Editing a nanobody against an anti-sigma factor antagonist

The target was an anti-sigma factor antagonist from Streptosporangiaceae.

Target sequence: MTTPLEISVSEHKTVTVITLAGELDIATGDMVRSVVKELVGEGRTRVVIDASPLRFCDASGLEALLDSRAYILSVGGSLRLAGVHGVLALVLDVTGLRDLFVINKTPAESVTALSVTRQLSVV

Starting nanobody, numbered sequentially rather than by an antibody scheme: QLQLVESGGGLVQAGGSLRLSCTASGSTFFMGWFRQGPGKEREFVAYISISSGNTYYADSVKGRFTISRDNAKNTLYLQMNSLKSEDTAVYYCAAIDAGNLFYRVWGKGTRVTVSS

The predicted pose of the binder on its target:
Amino acid sequence: MTTPLEISVSEHKTVTVITLAGELDIATGDMVRSVVKELVGEGRTRVVIDASPLRFCDASGLEALLDSRAYILSVGGSLRLAGVHGVLALVLDVTGLRDLFVINKTPAESVTALSVTRQLSVV
Amino acid sequence: QLQLVESGGGLVQAGGSLRLSCTASGSTFFMGWFRQGPGKEREFVAYISISSGNTYYADSVKGRFTISRDNAKNTLYLQMNSLKSEDTAVYYCAAIDAGNLFYRVWGKGTRVTVSS
């Protein structure tokens, strides 16, 4: 028997995609925080959260995303959201916190953006 | 049903400081400060997470403003230091009602005017 939130993790080059399927709320938010903490502990700090299969998100769920963002940024990482729609989009609008996130339409766009780095020197 | 009451606005010279307060009448999520300057859209200023205590700031105020919360008084604060004329705005407290997760409540606002 699984929880109402399924979290899957995939790698695309140096970018880690966390896919959230189901419901993100007070009961499931700690699952996301734990996955992010584990990834950061493994040195995986270029992260895309793909919310395309997310069916529900409330204010508590948004806090889990904000806390995950803060943690990744605190270690010099990067976080993008992708597939923002439905209830998550509504919660971001209602809270006025949308501008705290870098959001791409699709996870593929986010992966591309995080895969490109500015060349500071040429070998 | 949730009510937010701001106070602390006023006229201050550039370089000065003000402290805004916002008292909530009930349980909240996502308490924060927003502002609307003359001829501008309402913009985010600062947010504090109720559960973690983590703070988040707009780039334009980072390092100058400090958000905090007194849970016992159910009161949100914004300490504004090194004020600039660009900080002139009506400052709004905002929160999401814990009993209605898609309903944002705004305070009536408190005016801050920073003179040169």
């Amino acid at each position: 028997m699984t929880t109402p939130l399924e979290i899957s993790v995939s790698e695309h080059k140096t970018v880690t995609v966390i896919t959230l399927a189901g419901e993100l709320d007070i009961a499931t938010g700690d699952m996301v925080r734990s996955v992010v903490k584990e990834l950061v502990g493994e040195g995986r700090t270029r992260v895309v959260i793909d919310a395309s299969p997310l069916r529900f998100c409330d204010a508590s769920g948004l806090e889990a995303l904000l806390d995950s963002r803060a943690y990744i940024l605190s270690v010099g990482g990067s976080l993008r959201l992708a597939g923002v729609h439905g209830v998550l989009a509504l919660v971001l609008d209602v809270t006025g916190l949308r501008d705290l996130f870098v959001i791409n339409k699709t996870p593929a766009e986010s992966v591309t953006a995080l895969s490109v780095t500015r060349q500071l020197s040429v070998v | 049903q949730l009510q937010l009451v701001e106070s602390g606005g006023g006229l201050v010279q550039a370089g000065g400081s003000l402290r805004l307060s916002c008292t909530a009448s009930g349980s909240t999520f996502f308490m924060g400060w927003f502002r609307q300057g003359p001829g501008k859209e309402r913009e985010f200023v600062a947010y504090i997470s109720i559960s973690s205590g983590n703070t988040y700031y707009a780039d334009s105020v980072k390092g100058r403003f400090t958000i905090s919360r007194d849970n016992a008084k159910n009161t949100l604060y914004l300490q504004m230091n090194s004020l600039k004329s660009e900080d002139t705005a009506v400052y709004y407290c905002a929160a999401i009602d814990a009993g209605n997760l898609f309903y944002r409540v705004w305070g009536k606002g408190t005016r801050v005017t920073v003179s040169s």

All structures and binding outcomes here are a model's predictions, presumably sensible but never measured.

The first design combined Tyr56Leu and Arg104Leu in the binder, and it underperformed the starting nanobody in silico. Both edits replaced hydrogen-bonding side chains with a hydrophobic one. Neither nanobody could be placed reliably on the target, so contacts offered no explanation, and the starting sequence was kept.

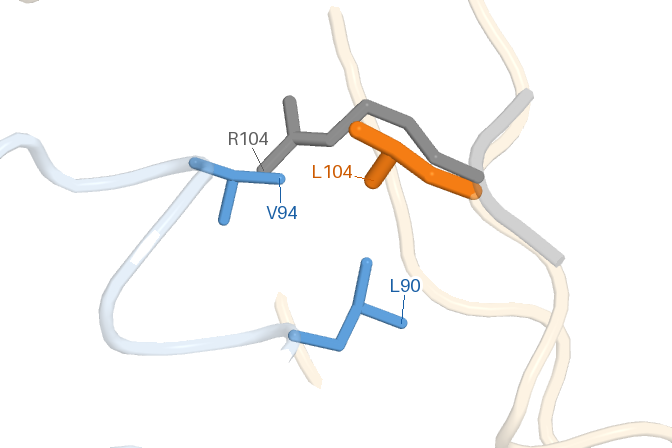
Arg104Leu near target Leu90 and Val94, with the old binder overlaid on the new pose, the old side chain gray, the new one orange and target residues blue. Each close-up shows one of several predicted models, with close polar atoms joined by dashes; the description keeps to bonds found in a majority of the models.

Phe30Asn with Ser52Gln was expected to hurt binding. These edits put polar amides in place of an aromatic ring and a small hydroxyl. The binding position remained uncertain, and both were dropped.

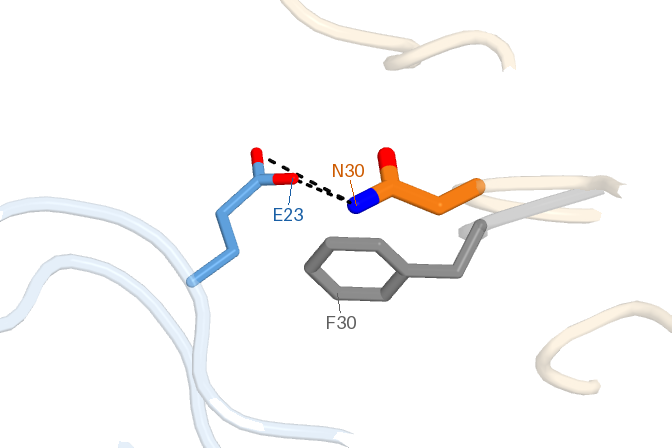
Phe30Asn near target Glu23, with the old binder overlaid on the new pose.

With Tyr47Trp and Gly99Asp, the modelled interface improved greatly, making this the best design so far. The nanobody now had a well-defined position, where its Trp47 lay against target Thr95 and Leu97 and hydrogen-bonded to the Thr95 backbone. Tryptophan's broad ring and NH donor plausibly suited this mix of nonpolar surface and exposed backbone. Binder Asp99 made no consistent contact, but the edits arrived together and both were carried forward.

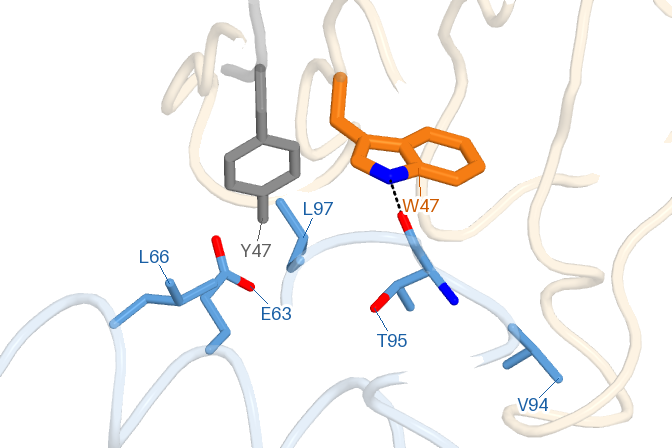
Tyr47Trp beside target Val94, Thr95 and Leu97.

Adding Phe29Tyr and Leu101Met gave a design expected to be a much weaker binder. Tyr29 kept the old ring's contacts with target Ala59 and Ser60 and gained a hydrogen bond to target Glu63. Met101 touched target Asp58 and Ala59, but lacked the backbone-to-backbone hydrogen bond that Leu101 had made with Ala59. Binder Phe44 also lost contact with target Gly96. Those losses may have outweighed the new bond, and the pair was discarded.

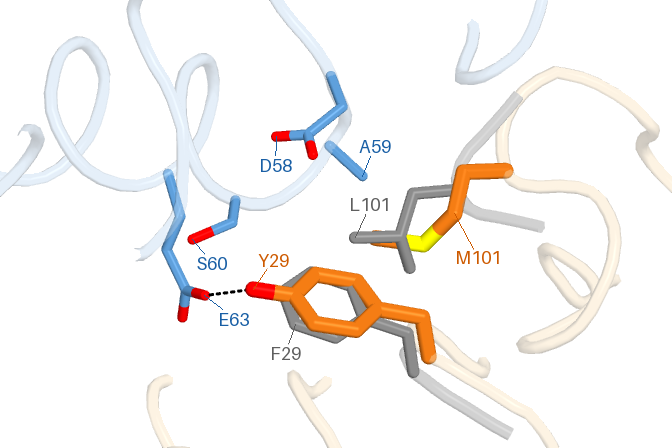
Leu101Met and Phe29Tyr with target Asp58, Ala59, Ser60 and Glu63.

Tyr56Phe and Ile96Leu made the modelled interface deteriorate sharply. Binder Tyr56 had hydrogen-bonded to target Glu63 and rested on target Leu66 and Leu100, while binder Ile96 had touched target Thr95. Phenylalanine lacks the hydroxyl for that bond, which may be part of why this design had no dependable placement.

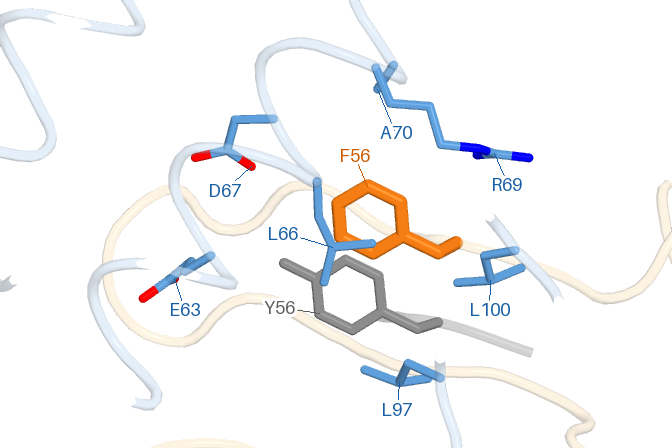
Tyr56Phe among target Glu63, Leu66 and Leu100.

A design with Phe29Met and Arg104Lys underperformed by a wide margin in silico, and its position became uncertain. It gave up the ring lying on target Ala59 and Ser60, along with the arginine that touched target Val94 and hydrogen-bonded to its backbone. Lysine preserves the charge, but not arginine's reach or bonding geometry.

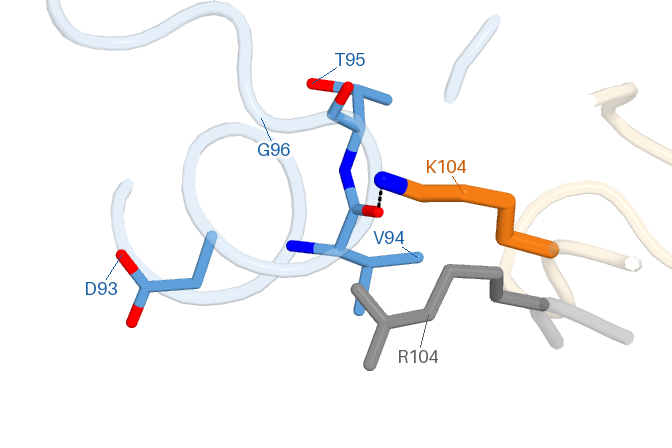
Arg104Lys beside target Asp93, Val94 and Thr95.

Together, Tyr56Leu, Ile96Val, Leu101Trp and Phe102Leu were expected to hurt considerably. Binder Phe102 had covered a largely hydrophobic target patch of Phe56, Cys57, Asp58, Val87, Leu90 and Val91. The edits shrank that side chain, enlarged its neighbor and removed the hydroxyl bonded to target Glu63. Without a reliable new structure, their effects could not be separated.

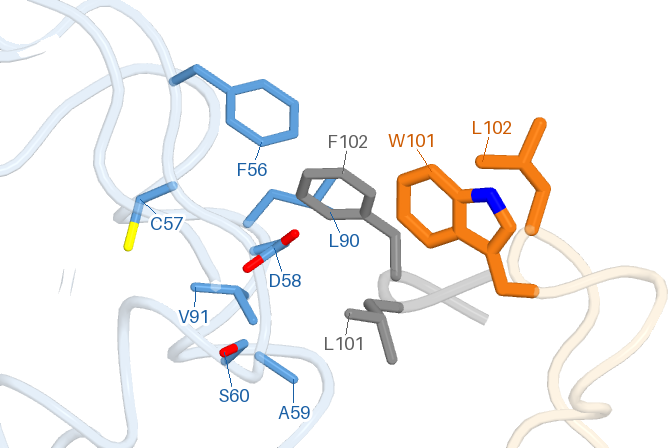
Phe102Leu and Leu101Trp overlaid on the earlier design's pose, near target Phe56, Asp58 and Val91.

Phe29Ile plus Tyr56Gln was expected to yield a far weaker binder, with no settled position. Aromatic rings had met target Ala59 and Ser60 at the first site and target Leu66 and Leu100 at the second. The replacements may have covered those surfaces less well.

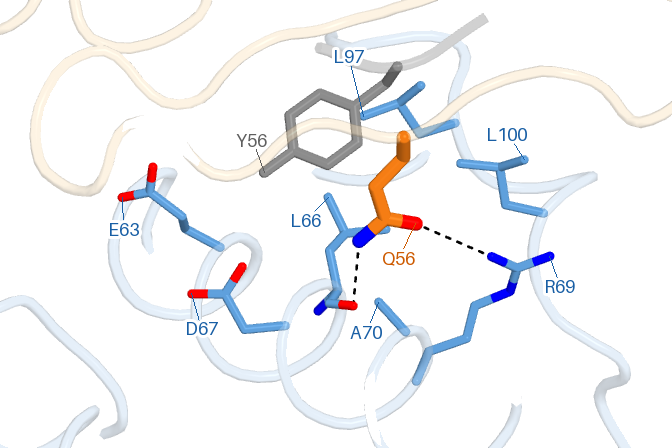
Tyr56Gln with target Glu63, Leu66 and Leu100.

After Ser49Asn, Asn54Tyr, Tyr56Arg and Arg104Ile, the modelled interface deteriorated severely. Each original side chain had hydrogen-bonded to the target: binder Ser49 and Tyr56 to Glu63, binder Asn54 to Asp67, and binder Arg104 to the Val94 backbone. Disturbing them all at once probably contributed to the loss of a clear binding position.

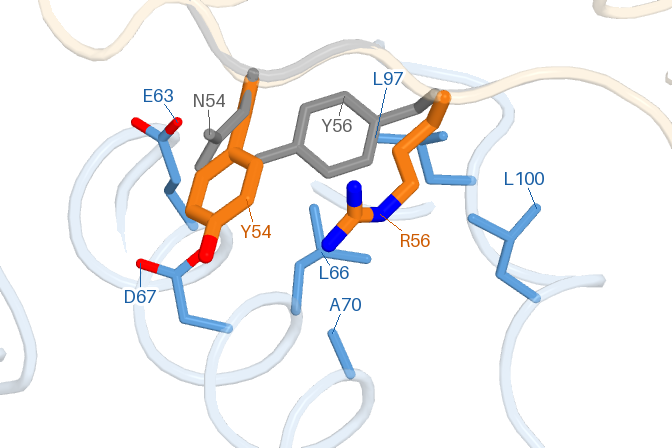
Tyr56Arg and Asn54Tyr overlaid on the earlier design's pose, near target Glu63, Leu66 and Asp67.

Ser52Met paired with Asn54Thr underperformed heavily in silico, leaving the placement in doubt. Binder Ser52 and Asn54 had hydrogen-bonded to target Glu63 and Asp67, respectively. Methionine's side chain cannot donate such a bond, and threonine may have been too short to reach.

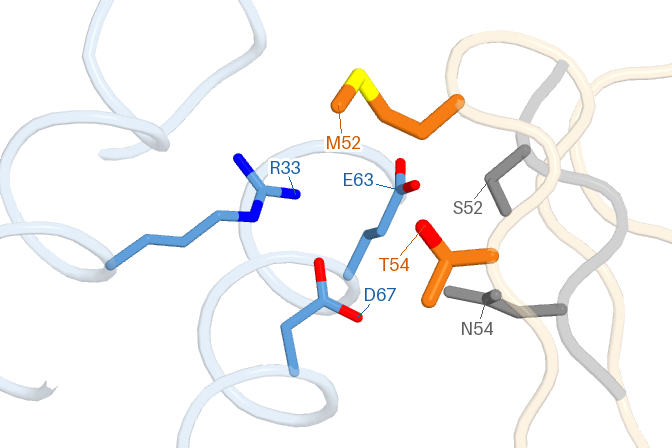
Ser52Met and Asn54Thr with target Arg33, Glu63 and Asp67.

Phe29Tyr paired with Phe102Leu outperformed the best design so far in silico, and both edits joined Trp47 and Asp99. Binder Tyr29 again added a hydrogen bond to target Glu63 while staying on Ala59 and Ser60. The smaller Leu102 kept target Phe56, Asp58, Val87 and Val91 but let go of Cys57 and Leu90, and binder Phe30 newly reached target Ala59. Each edit had earlier appeared in a design that fared poorly, so the accompanying changes evidently mattered.

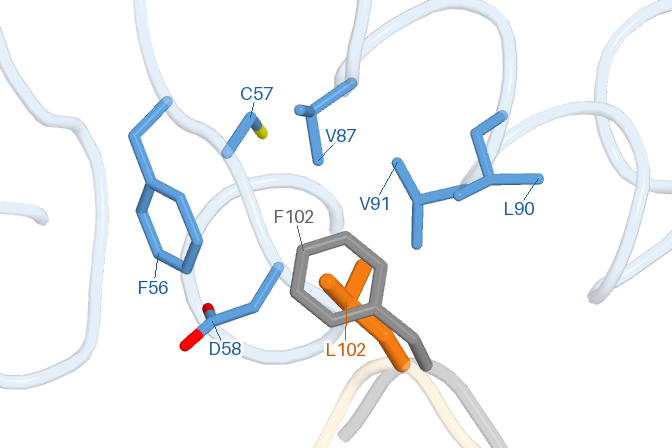
Phe102Leu against target Phe56, Asp58, Val87 and Val91.

On this new background, Trp47His and Leu102Ile were expected to hurt greatly. No trustworthy arrangement emerged. Histidine offered less surface for target Thr95 and Leu97, and isoleucine, which branches closer to the backbone than leucine, may have fitted poorly near target Phe56 and Val91.

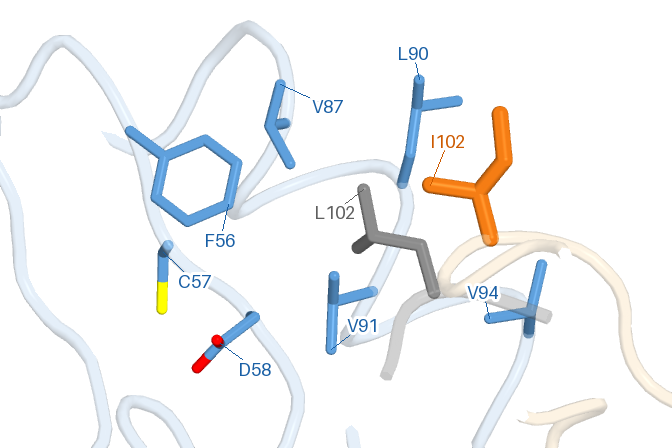
Leu102Ile near target Phe56, Val87 and Val91.

The next design carried Tyr29Phe, Ile96Val, Leu101Pro and Leu102Tyr, and its modelled interface deteriorated drastically, becoming ill-defined. Binder Ile96 had only grazed target Ala59 and Thr95, making the other edits likelier causes. Phe29 could not hydrogen-bond to target Glu63, proline may have disrupted the backbone pairing with target Ala59, and Tyr102 brought a hydroxyl to a mostly nonpolar site.

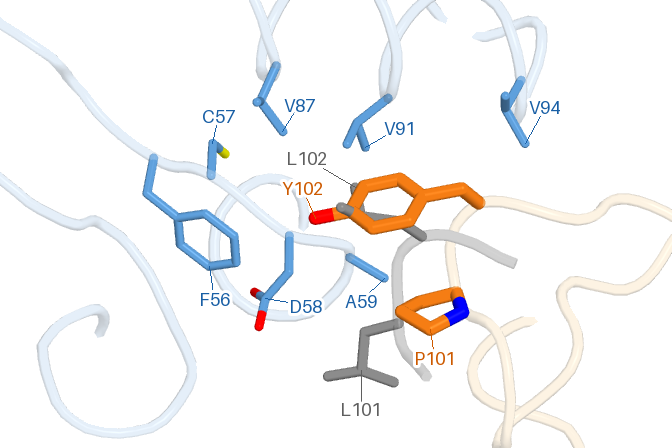
Leu102Tyr and Leu101Pro with target Phe56, Asp58, Ala59 and Val91.

With Ile96Val, Leu101Ile, Leu102Tyr and Arg104Pro, the nanobody was expected to be a much weaker binder. All lay in the loop that had met target Asp58, Ala59, Val91 and Val94. Proline removed the side chain bonded to Val94 and may have reshaped that loop, though the new contacts could not be determined.

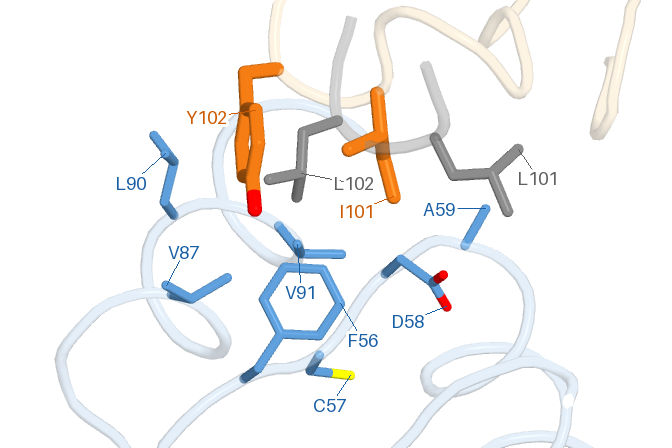
Leu102Tyr and Leu101Ile with target Phe56, Asp58, Ala59 and Val87.

Tyr29Phe, Trp47Tyr, Thr55Pro and Leu101Ile together underperformed markedly in silico, without a clear placement. The side chains bonded to target Glu63 and Thr95 were both replaced, as was the leucine at 101 resting on target Asp58. Binder Thr55 had made no lasting contact, but proline there could have distorted the neighboring binder residues Asn54 and Tyr56.

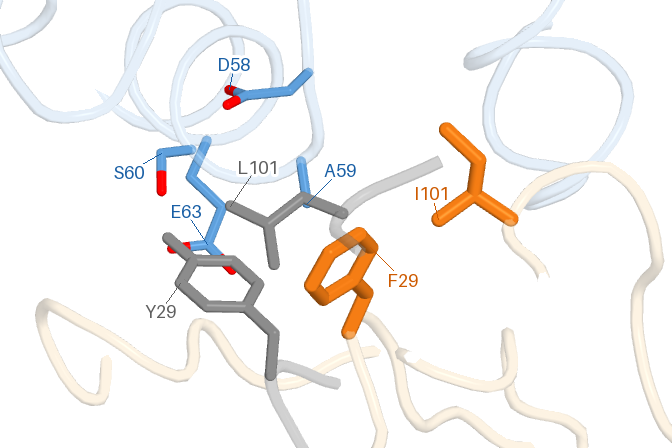
Tyr29Phe and Leu101Ile beside target Asp58, Ala59, Ser60 and Glu63.

Introducing Tyr29Pro, Ser51Lys, Tyr56Pro and Arg104Ser was expected to hurt severely. Binder Ser51 had merely brushed target Glu63, but both tyrosines had hydrogen-bonded to it, and the arginine had held target Val94. Losing those side chains while constraining the backbone with prolines could explain why no convincing complex appeared.

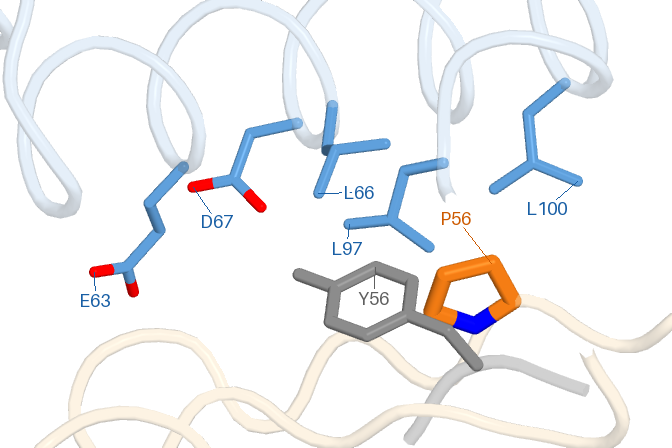
Tyr56Pro near target Glu63, Leu66 and Leu100.

Tyr29Phe and Trp47Tyr restored two starting residues, and the modelled interface deteriorated steeply. The hydroxyl bonded to target Glu63 and the indole on target Thr95 and Leu97 were gone, as was any firm placement. Since binder Phe29 had been compatible with a defined interface earlier, and Asp99 was still present, suspicion fell mainly on the loss of Trp47.

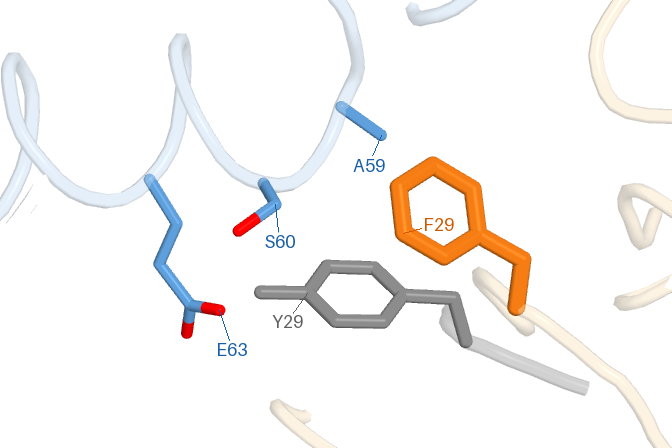
Tyr29Phe overlaid on the earlier design's pose, beside target Ala59, Ser60 and Glu63.

Trp47Tyr with Leu101Phe was expected to make a far weaker binder. This design kept Tyr29, yet its position was still unresolved. That again fitted a preference for tryptophan at target Thr95 and Leu97, although the bulkier ring replacing leucine next to target Asp58 could also have contributed.

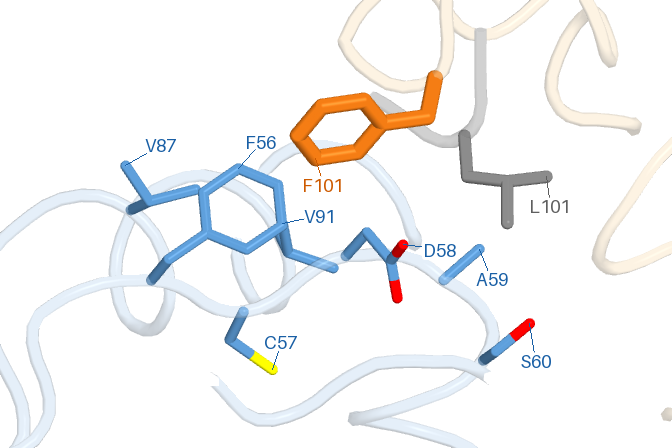
Leu101Phe near target Phe56, Asp58 and Ala59.

A design with Met31Ile, Ile50Thr, Ser51His and Tyr103Lys outperformed the best design so far in silico, and its edits were kept. Binder positions 31, 50 and 103 had no persistent target contact before or after. His51 only skimmed target Glu63, as serine had, and now also target Ile26. These faint contacts did not explain the gain.

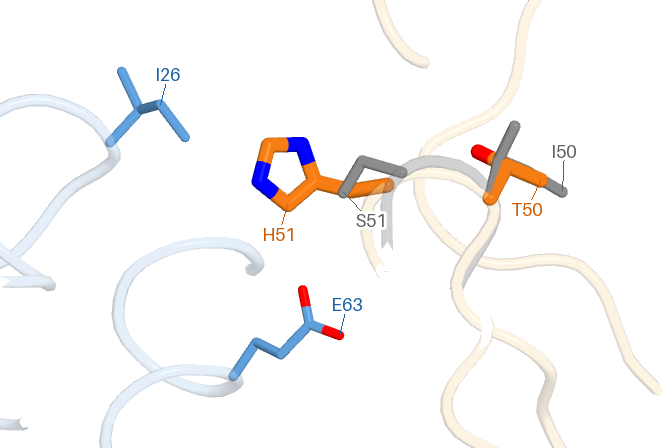
Ser51His and Ile50Thr with target Ile26 and Glu63.

That design was the best overall, with a confidently modelled interface, and was expected to be a far stronger binder than the start. It carried Phe29Tyr, Met31Ile, Tyr47Trp, Ile50Thr, Ser51His, Gly99Asp, Phe102Leu and Tyr103Lys.

Final sequence: QLQLVESGGGLVQAGGSLRLSCTASGSTYFIGWFRQGPGKEREFVAWISTHSGNTYYADSVKGRFTISRDNAKNTLYLQMNSLKSEDTAVYYCAAIDADNLLKRVWGKGTRVTVSS

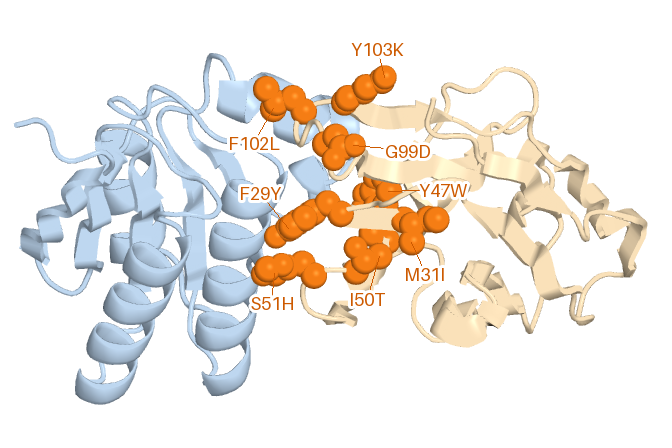
The final complex, with the target pale blue, the binder pale orange and side chains that differ from the start as orange spheres.

The predictions favored a binder that covered the target's nonpolar surface while hydrogen-bonding to its exposed backbone. Along target residues 94 to 97, that meant tryptophan at binder position 47 and arginine at 104, supported by binder Phe34, Phe44 and Ile96. Leucine at binder position 101 paired its backbone with target Ala59, and leucine or phenylalanine at 102 covered target Phe56, Val87 and Val91. Opposite the target's acids, the predictions favored neutral hydrogen-bond donors: binder Tyr29, Ser49, Ser52 and Tyr56 for target Glu63, and binder Asn54 for target Asp67.

They disfavored designs that shrank binder Trp47, removed those donors, replaced Leu101 or Arg104, or introduced prolines in or beside the interface. Because edits always came in groups, each preference at a single position remained an inference.